The site considered here, on large ribosomal subunit protein bL17 from Spirochaetota, poses a problem of mixed chemistry. Its strands present isoleucine, leucine and threonine side chains, while the neighbouring loops and helices carry charged and polar groups that are costly to strip of water. The binder that has to accommodate both is a 74-residue minibinder.

Target sequence: MNHKMGYNKLNRDAAHRKAMIRNQVSMLFRQEKIITTKAKALETRRQAERLITRAKVDSVHNRRIVSSRVCGEDVVAKLFTDIAPRFKERNGGYTRIIKLGNRANDAASLVVLELVGQKADEKKNERDKRKAQRKAKKQA

Starting binder sequence: DDEEFQDLIRWLYRLYRRLRRAPYSEESLSIVELIVQFLQQLPDEVEDPEQRRQVRRILRLYRRLFREMEEAAQ

Predicted complex (target, then binder):
């Protein structure tokens, strides 16, 4: 019975999973936000953060390594020239996972996996500033 | 497997209903767009024809919701 999950299935499943994660990492870098299942998000995060850390050193060697692990020259260029510089002062924690909905225990639930960054923080700051202005007017 | 897939579909229908009832926002529009992208790619990972039909049905609902949200944002 357990042999049904033998070498051939494991190798095929592993190859398909690796290709799928590679595609998700590429999408994450292109769009900086993706939706996927929690299990896929955790693995995609792990691989994406490793590549961001490597991309902090822009060298021919590191570009070659990253090129083998993502899809598209546009992704490689964006990672080295745009994404990695944003995280120069940060050691890890380049992404966050946000659960969709109120059902924390739902095993199949989708999550948002996104890069942390100044664009999202700027938008939040603008909302917080607007709320503060409304409160000040109300109290005045 | 089959049970995990059905849990995902049921969860997506529950989320769809919640998003329809809530006031539309820029954040909810972005989330619905990402869900549409996820659902558009999901049939490549699903071999069972019945499960593919289930994906297409819920994809139509989320596409309609996305268009309604876009119109509301204009």
């Amino acid at each position: 019975m357990n042999h049904k999950m033998g070498y051939n299935k494991l190798n095929r499943d592993a190859a398909h999973r690796k290709a799928m994660i590679r595609n998700q990492v590429s999408m994450l870098f292109r769009q900086e936000k993706i939706i996927t299942t929690k299990a896929k998000a955790l693995e995609t995060r792990r691989q994406a953060e490793r590549l961001i850390t490597r991309a902090k050193v822009d060298s021919v060697h590191n570009r070659r390594i990253v090129s083998s692990r993502v899809c598209g020259e546009d992704v490689v260029a964006k990672l080295f020239t745009d994404i990695a510089p944003r995280f120069k002062e940060r050691n890890g924690g380049y992404t966050r996972i946000i659960k969709l909905g109120n059902r924390a225990n739902d095993a199949a639930s989708l999550v948002v996996l996104e890069l942390v960054g100044q664009k999202a923080d700027e938008k939040k700051n603008e909302r917080d500033k607007r709320k503060a202005q409304r409160k000040a007017k109300k109290q005045a | 497997d089959d049970e995990e897939f059905q849990d995902l579909i049921r969860w997506l229908y529950r989320l769809y209903r919640r998003l329809r009832r809530a006031p539309y926002s820029e954040e909810s529009l972005s989330i619905v767009e990402l869900i549409v992208q996820f659902l558009q790619q999901l049939p490549d990972e699903v071999e069972d024809p019945e499960q593919r039909r289930q994906v297409r049905r819920i994809l139509r609902l989320y596409r309609r919701l996305f268009r309604e949200m876009e119109e509301a944002a204009q």

All structures and effects on binding described here are computational predictions, not measurements. Each candidate is made from, and compared with, the best design so far, called the reference.

## Candidate 1: position 8

Carrying phenylalanine in place of Leu8, the modelled complex appears about as stable as the reference. Leu8, in the binder's first helix, rests against target Ala108 and Leu110. The ring keeps only Leu110 and the binder shifts its pose, so the added bulk seems to buy nothing. Leu8 stays.

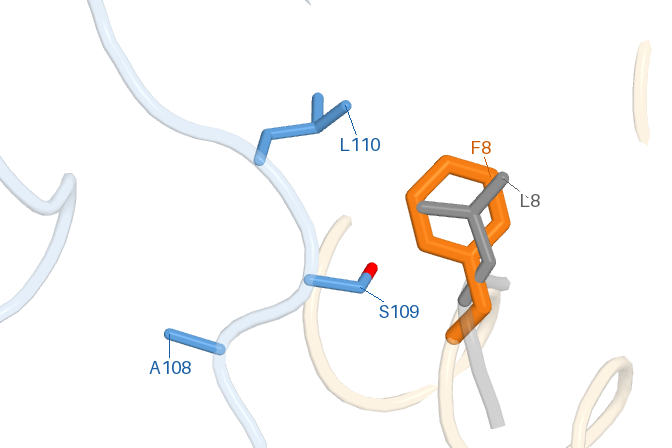
Phenylalanine (orange) in place of Leu8 (gray), with target Ala108, Ser109 and Leu110 in blue. Throughout, dashed lines are the polar contacts of just the one model drawn; a bond that most other predictions lack is treated as absent in the text.

## Candidate 2: position 47

Glutamine in place of Glu47 leaves predicted affinity essentially as it is. Neither side chain makes a lasting contact with the target from this binder loop, which may be why removing the charge matters little. Binder Glu45 picks up a contact with target His16, but the change is not kept.

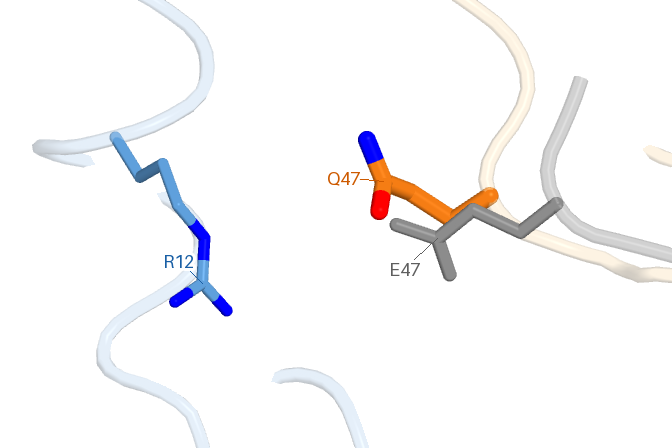
Glutamine in place of Glu47, shown with target Arg12.

## Candidate 3: position 45

For aspartate in place of Glu45, the computed result is a loss of binding relative to the reference. Glu45, in the binder's second helix, forms a salt bridge with target Lys40. Aspartate has the same charge but is one methylene shorter, so it may fall short of the lysine, though the variant cannot be placed reliably enough to tell. Glu45 stays.

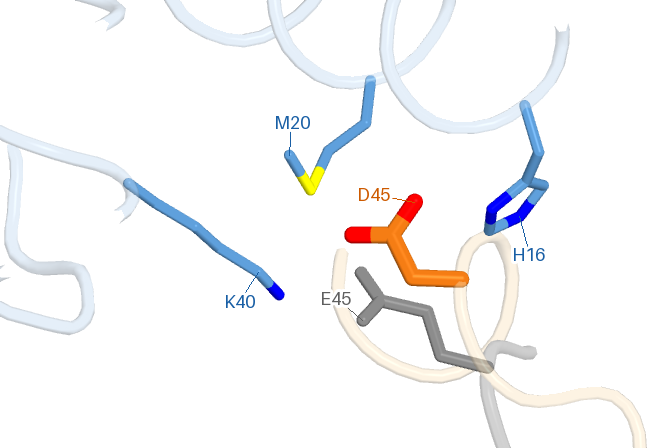
Aspartate in place of Glu45, with target His16, Met20 and Lys40.

## Candidate 4: position 12

Predicted binding is stronger with threonine in place of Leu12. This first-helix position only grazes target Leu110, both before and after, so the contacts do not explain why a smaller, more polar side chain helps. Thr12 is carried forward in the new reference.

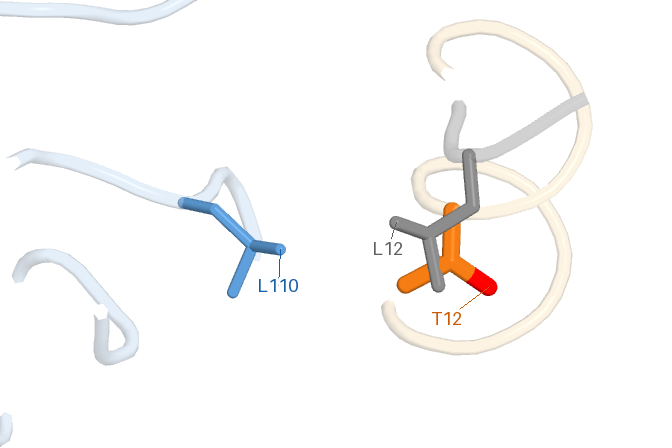
Threonine in place of Leu12, with target Leu110.

## Candidate 5: position 7

Per the model, threonine in place of Asp7 probably does not alter affinity. Asp7, in the binder's first helix, lies near the similarly negative target Asp106. Threonine removes that pairing and touches target Ala108, an exchange that looks favorable but brings no clear benefit. The reference keeps Asp7.

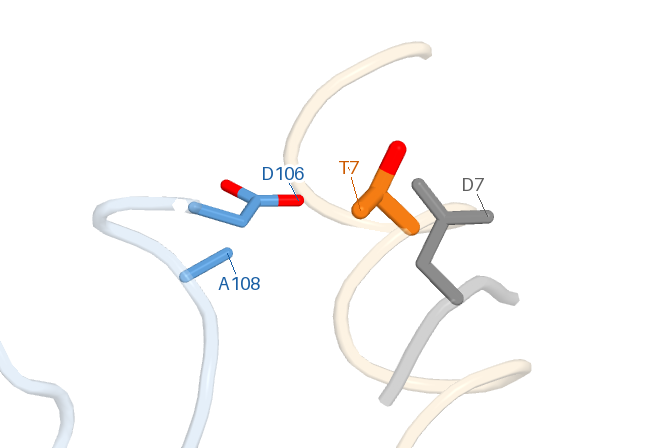
Threonine in place of Asp7, with target Asp106 and Ala108.

## Candidate 6: positions 34 and 38

With aspartate in place of Leu34 and arginine in place of Phe38, the modelled complex appears far less stable than the reference. From the binder's second helix, Leu34 covers target Lys33, Ile34 and Ile35, while Phe38 covers target Ile35, Thr36, Thr37 and Leu110. The variant finds no dependable placement. Burying charges against this largely uncharged surface is the likely cost, though the two effects cannot be separated. Both changes are dropped.

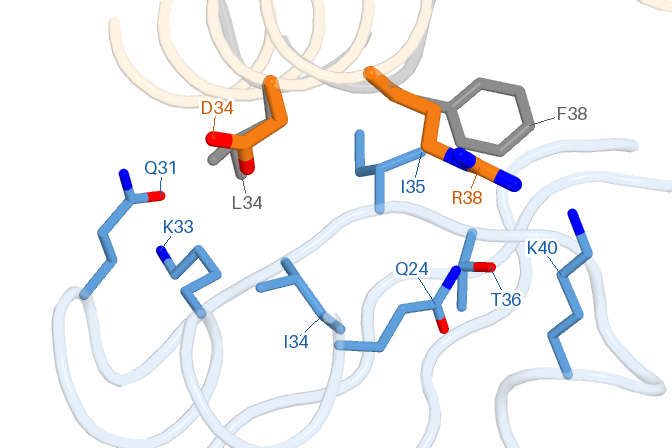
Aspartate in place of Leu34 and arginine in place of Phe38, laid onto the reference pose, with target residues including Lys33, Ile34, Ile35 and Thr36.

## Candidate 7: position 11

Phenylalanine in place of Trp11 greatly improves predicted affinity. In the first helix, tryptophan meets target Leu100, Ser109 and Leu110; phenylalanine keeps these and adds Gly101 and Asp106. Binder Arg14 also gains a salt bridge with target Asp106, and binder Ile31 reaches target Ile35. The smaller ring plausibly lets both helices settle more snugly. This candidate becomes the reference.

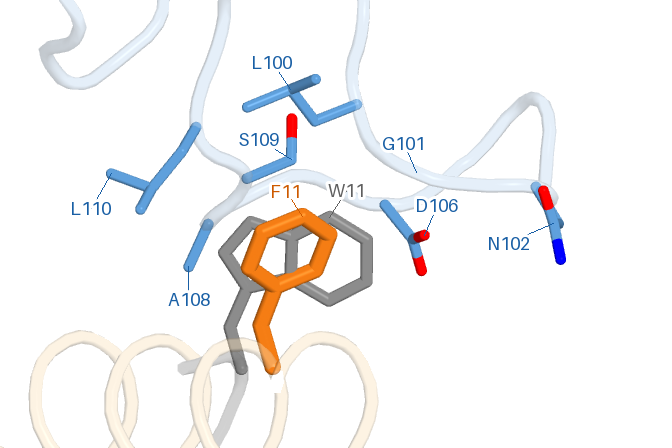
Phenylalanine in place of Trp11, with target residues including Leu100, Gly101, Asp106, Ser109 and Leu110.

## Candidate 8: position 8

For isoleucine in place of Leu8, the result is a loss in predicted binding. In the current reference, leucine spans target Thr37, Ala108 and Leu110, whereas isoleucine retains only Thr37. Binder Asp7 now touches target Ala108, but binder Ile31 loses target Ile35. Branching nearer the backbone apparently fits less well here, even at equal size. Leu8 stays.

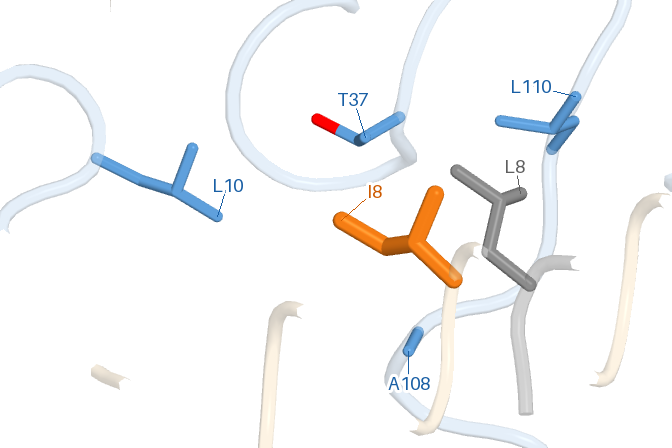
Isoleucine in place of Leu8, with target Leu10, Thr37, Ala108 and Leu110.

## Candidate 9: position 38

Computed binding is far weaker with aspartate in place of Phe38. The ring that lies across target Ile35, Thr36, Thr37 and Leu110 is gone, and the binder's position becomes uncertain. A short carboxylate presumably can neither cover that surface nor make up for the water it would shed there. Phe38 stays.

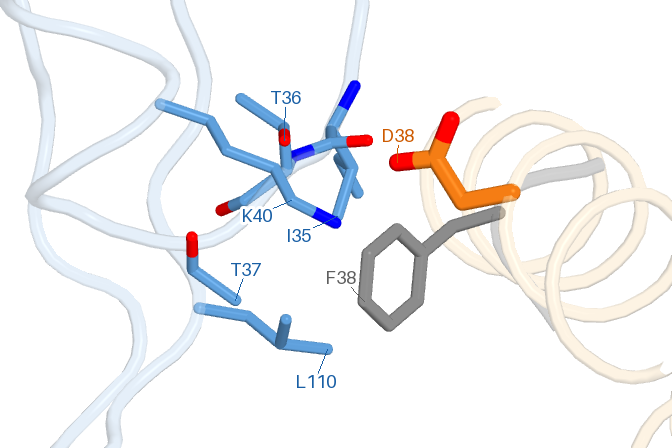
Aspartate in place of Phe38, laid onto the reference pose, with target Ile35, Thr36, Thr37, Lys40 and Leu110.

## Candidate 10: positions 4 and 33

Per the model, valine in place of Glu4 together with arginine in place of Glu33 probably boosts affinity. In the first helix, Glu4 only brushes target Ala108, while valine sits against target Ala107, a reasonable nonpolar match. In the second, Glu33 has no consistent target partner and arginine just reaches target Gln31. Binder Phe11 gains target Arg103, although binder Arg14 loses its salt bridge with target Asp106. Neither change can be credited alone, and both enter the reference.

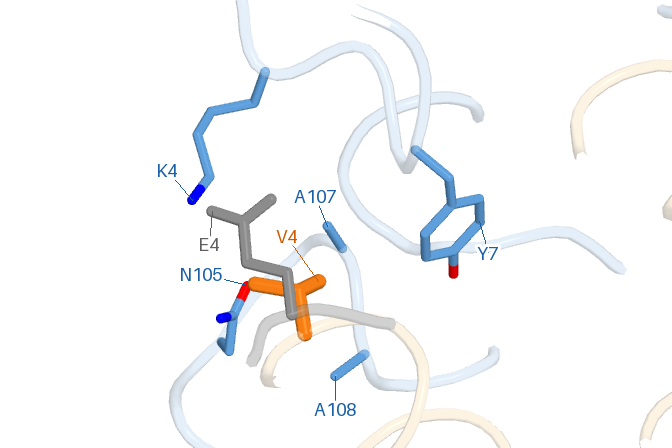
Valine in place of Glu4, with target Lys4, Tyr7, Asn105, Ala107 and Ala108.

## Candidate 11: positions 4 and 38

Carrying leucine in place of Val4 and tryptophan in place of Phe38, the modelled complex appears less stable than the reference. Leucine still meets target Ala107, while tryptophan holds target Ile35 and Leu110 but gives up Thr36 and Thr37. Binder Ile31 moves from target Ile35 to Leu100, and binder Gln41 leaves target Met27. The larger ring may unsettle the second helix, but leucine could also contribute. Neither is kept.

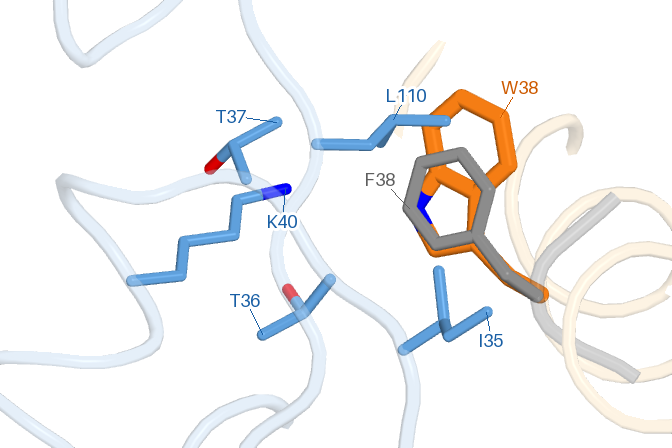
Tryptophan in place of Phe38, with target Ile35, Thr36, Thr37, Lys40 and Leu110.

## Candidate 12: position 11

Glutamine in place of Phe11 weakens predicted affinity. Glutamine retains target Arg103, Ser109 and Leu110 and hydrogen-bonds to the backbone of Ala108 and Leu110, but loses Leu100 and Gly101. Binder Val4, Leu8 and Leu15 also part from target Ala107, Ala108 and Leu100, respectively. The new hydrogen bonds seem not to repay the nonpolar contact lost along the first helix. Phe11 stays.

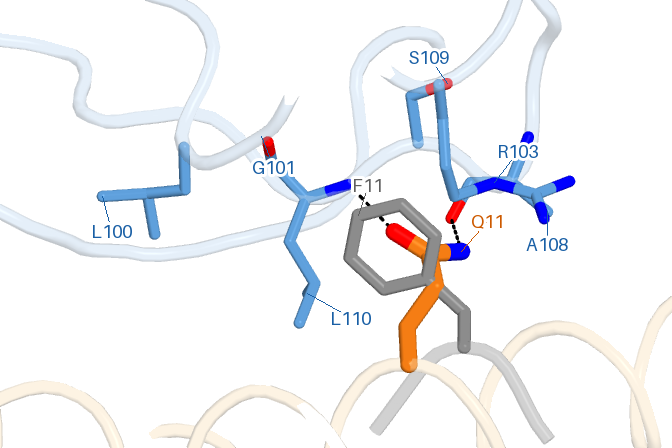
Glutamine in place of Phe11, with target Leu100, Gly101, Arg103, Ala108, Ser109 and Leu110.

## Candidate 13: position 7

For alanine in place of Asp7, computed binding is roughly at parity with the reference. Either side chain only skims target Ala108, and binder Phe11 loses target Arg103 at no evident cost. As with threonine, the result suggests that the charge here counts for little. The change is not kept.

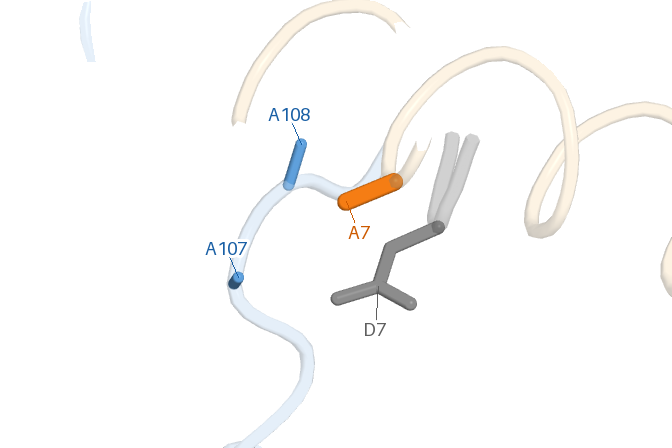
Alanine in place of Asp7, with target Ala107 and Ala108.

## Candidate 14: position 34

Predicted binding is far weaker with valine in place of Leu34. Valine still touches target Ile34 and Ile35 but no longer Lys33, which instead hydrogen-bonds to binder Ser30. Binder Leu8 and Phe38 both lose target Thr37, and binder Ile31 loses target Ile35. Leucine's reach may therefore help seat both helices, which nonpolar character alone does not achieve. Leu34 stays.

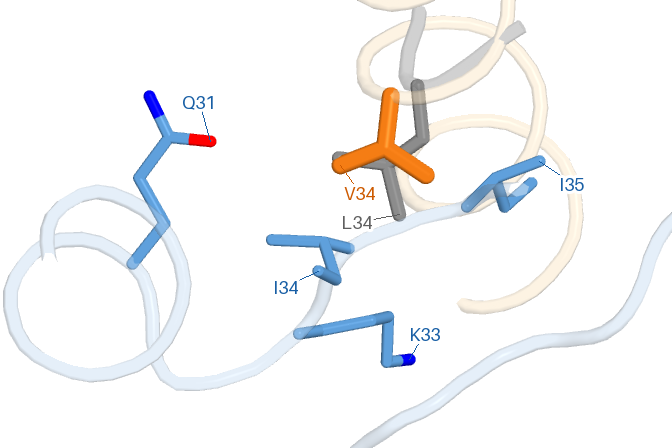
Valine in place of Leu34, with target Gln31, Lys33, Ile34 and Ile35.

## Candidate 15: position 5

Per the model, histidine in place of Phe5 probably leaves affinity unaltered. Neither ring engages the target consistently from this first-helix position, which fits the neutral result, although binder Gln41 loses its contact with target Met27. The reference keeps Phe5.

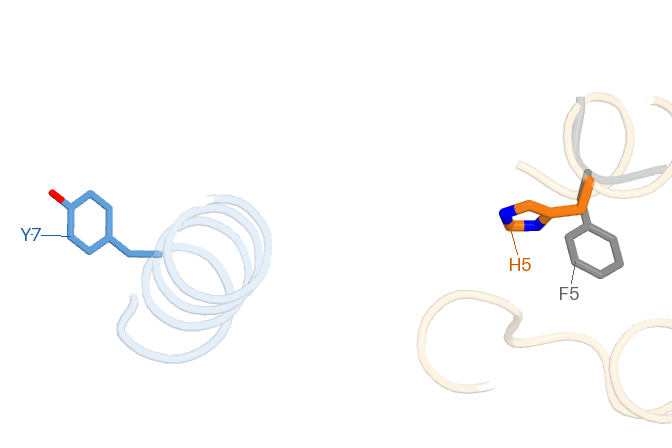
Histidine in place of Phe5, shown with target Tyr7.

## Candidate 16: positions 14 and 18

With glutamate in place of Arg14 and serine in place of Arg18, both in the first helix, the modelled complex appears far less stable than the reference. Glutamate turns a like-charge pairing with target Arg103 into a salt bridge, but serine loses the hydrogen bond that Arg18 makes to the backbone of target Leu100. Binder Val4 and Ile31 also leave target Ala107 and Ile35, respectively. These losses may outweigh the salt bridge, though neither change is tested alone. Both are dropped.

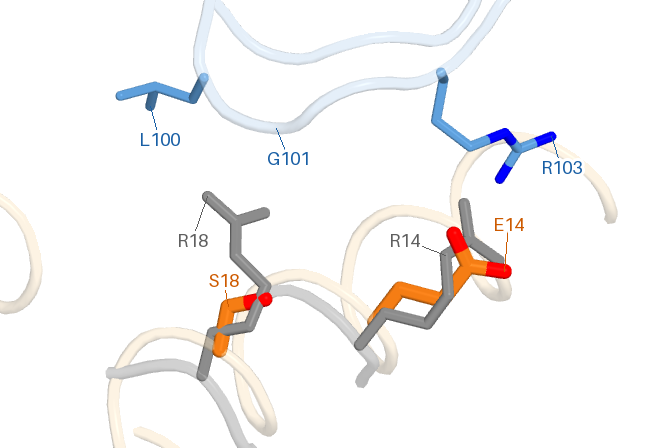
Glutamate in place of Arg14 and serine in place of Arg18, with target Leu100, Gly101 and Arg103.

## The resulting design

The best design overall is candidate 10, which differs from the start by Val4, Phe11, Thr12 and Arg33 and is predicted to bind far more strongly.

Final binder sequence: DDEVFQDLIRFTYRLYRRLRRAPYSEESLSIVRLIVQFLQQLPDEVEDPEQRRQVRRILRLYRRLFREMEEAAQ

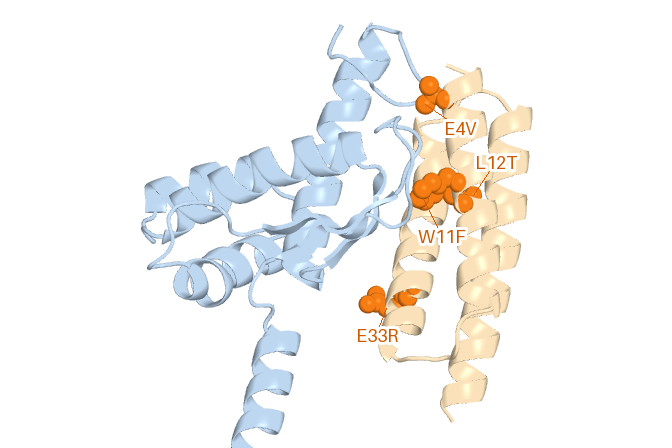
The whole final complex, with the target in pale blue, the binder in pale orange and the side chains that differ from the start as orange spheres.

The predictions favor closely fitted nonpolar side chains over target Ile35, Thr37, Leu100 and Leu110 and their neighbours. Binder positions 8, 11, 34 and 38 carry this interface, with leucine suiting 8 and 34 and phenylalanine suiting 11 and 38. Shape appears to matter alongside polarity: position 8 tolerates phenylalanine but fares worse with isoleucine, and position 11 prefers phenylalanine to both tryptophan and glutamine.

Around that core, the predictions favor glutamate at binder position 45, within reach of target Lys40, along with Thr12, the combination of Val4 and Arg33, and retention of the Arg14 and Arg18 pair. Positions 5, 7 and 47 are indifferent to the changes tried. The things to avoid are charge in the core, beta-branched replacements for Leu8 or Leu34, and new polar contacts that come at the expense of the nonpolar fit.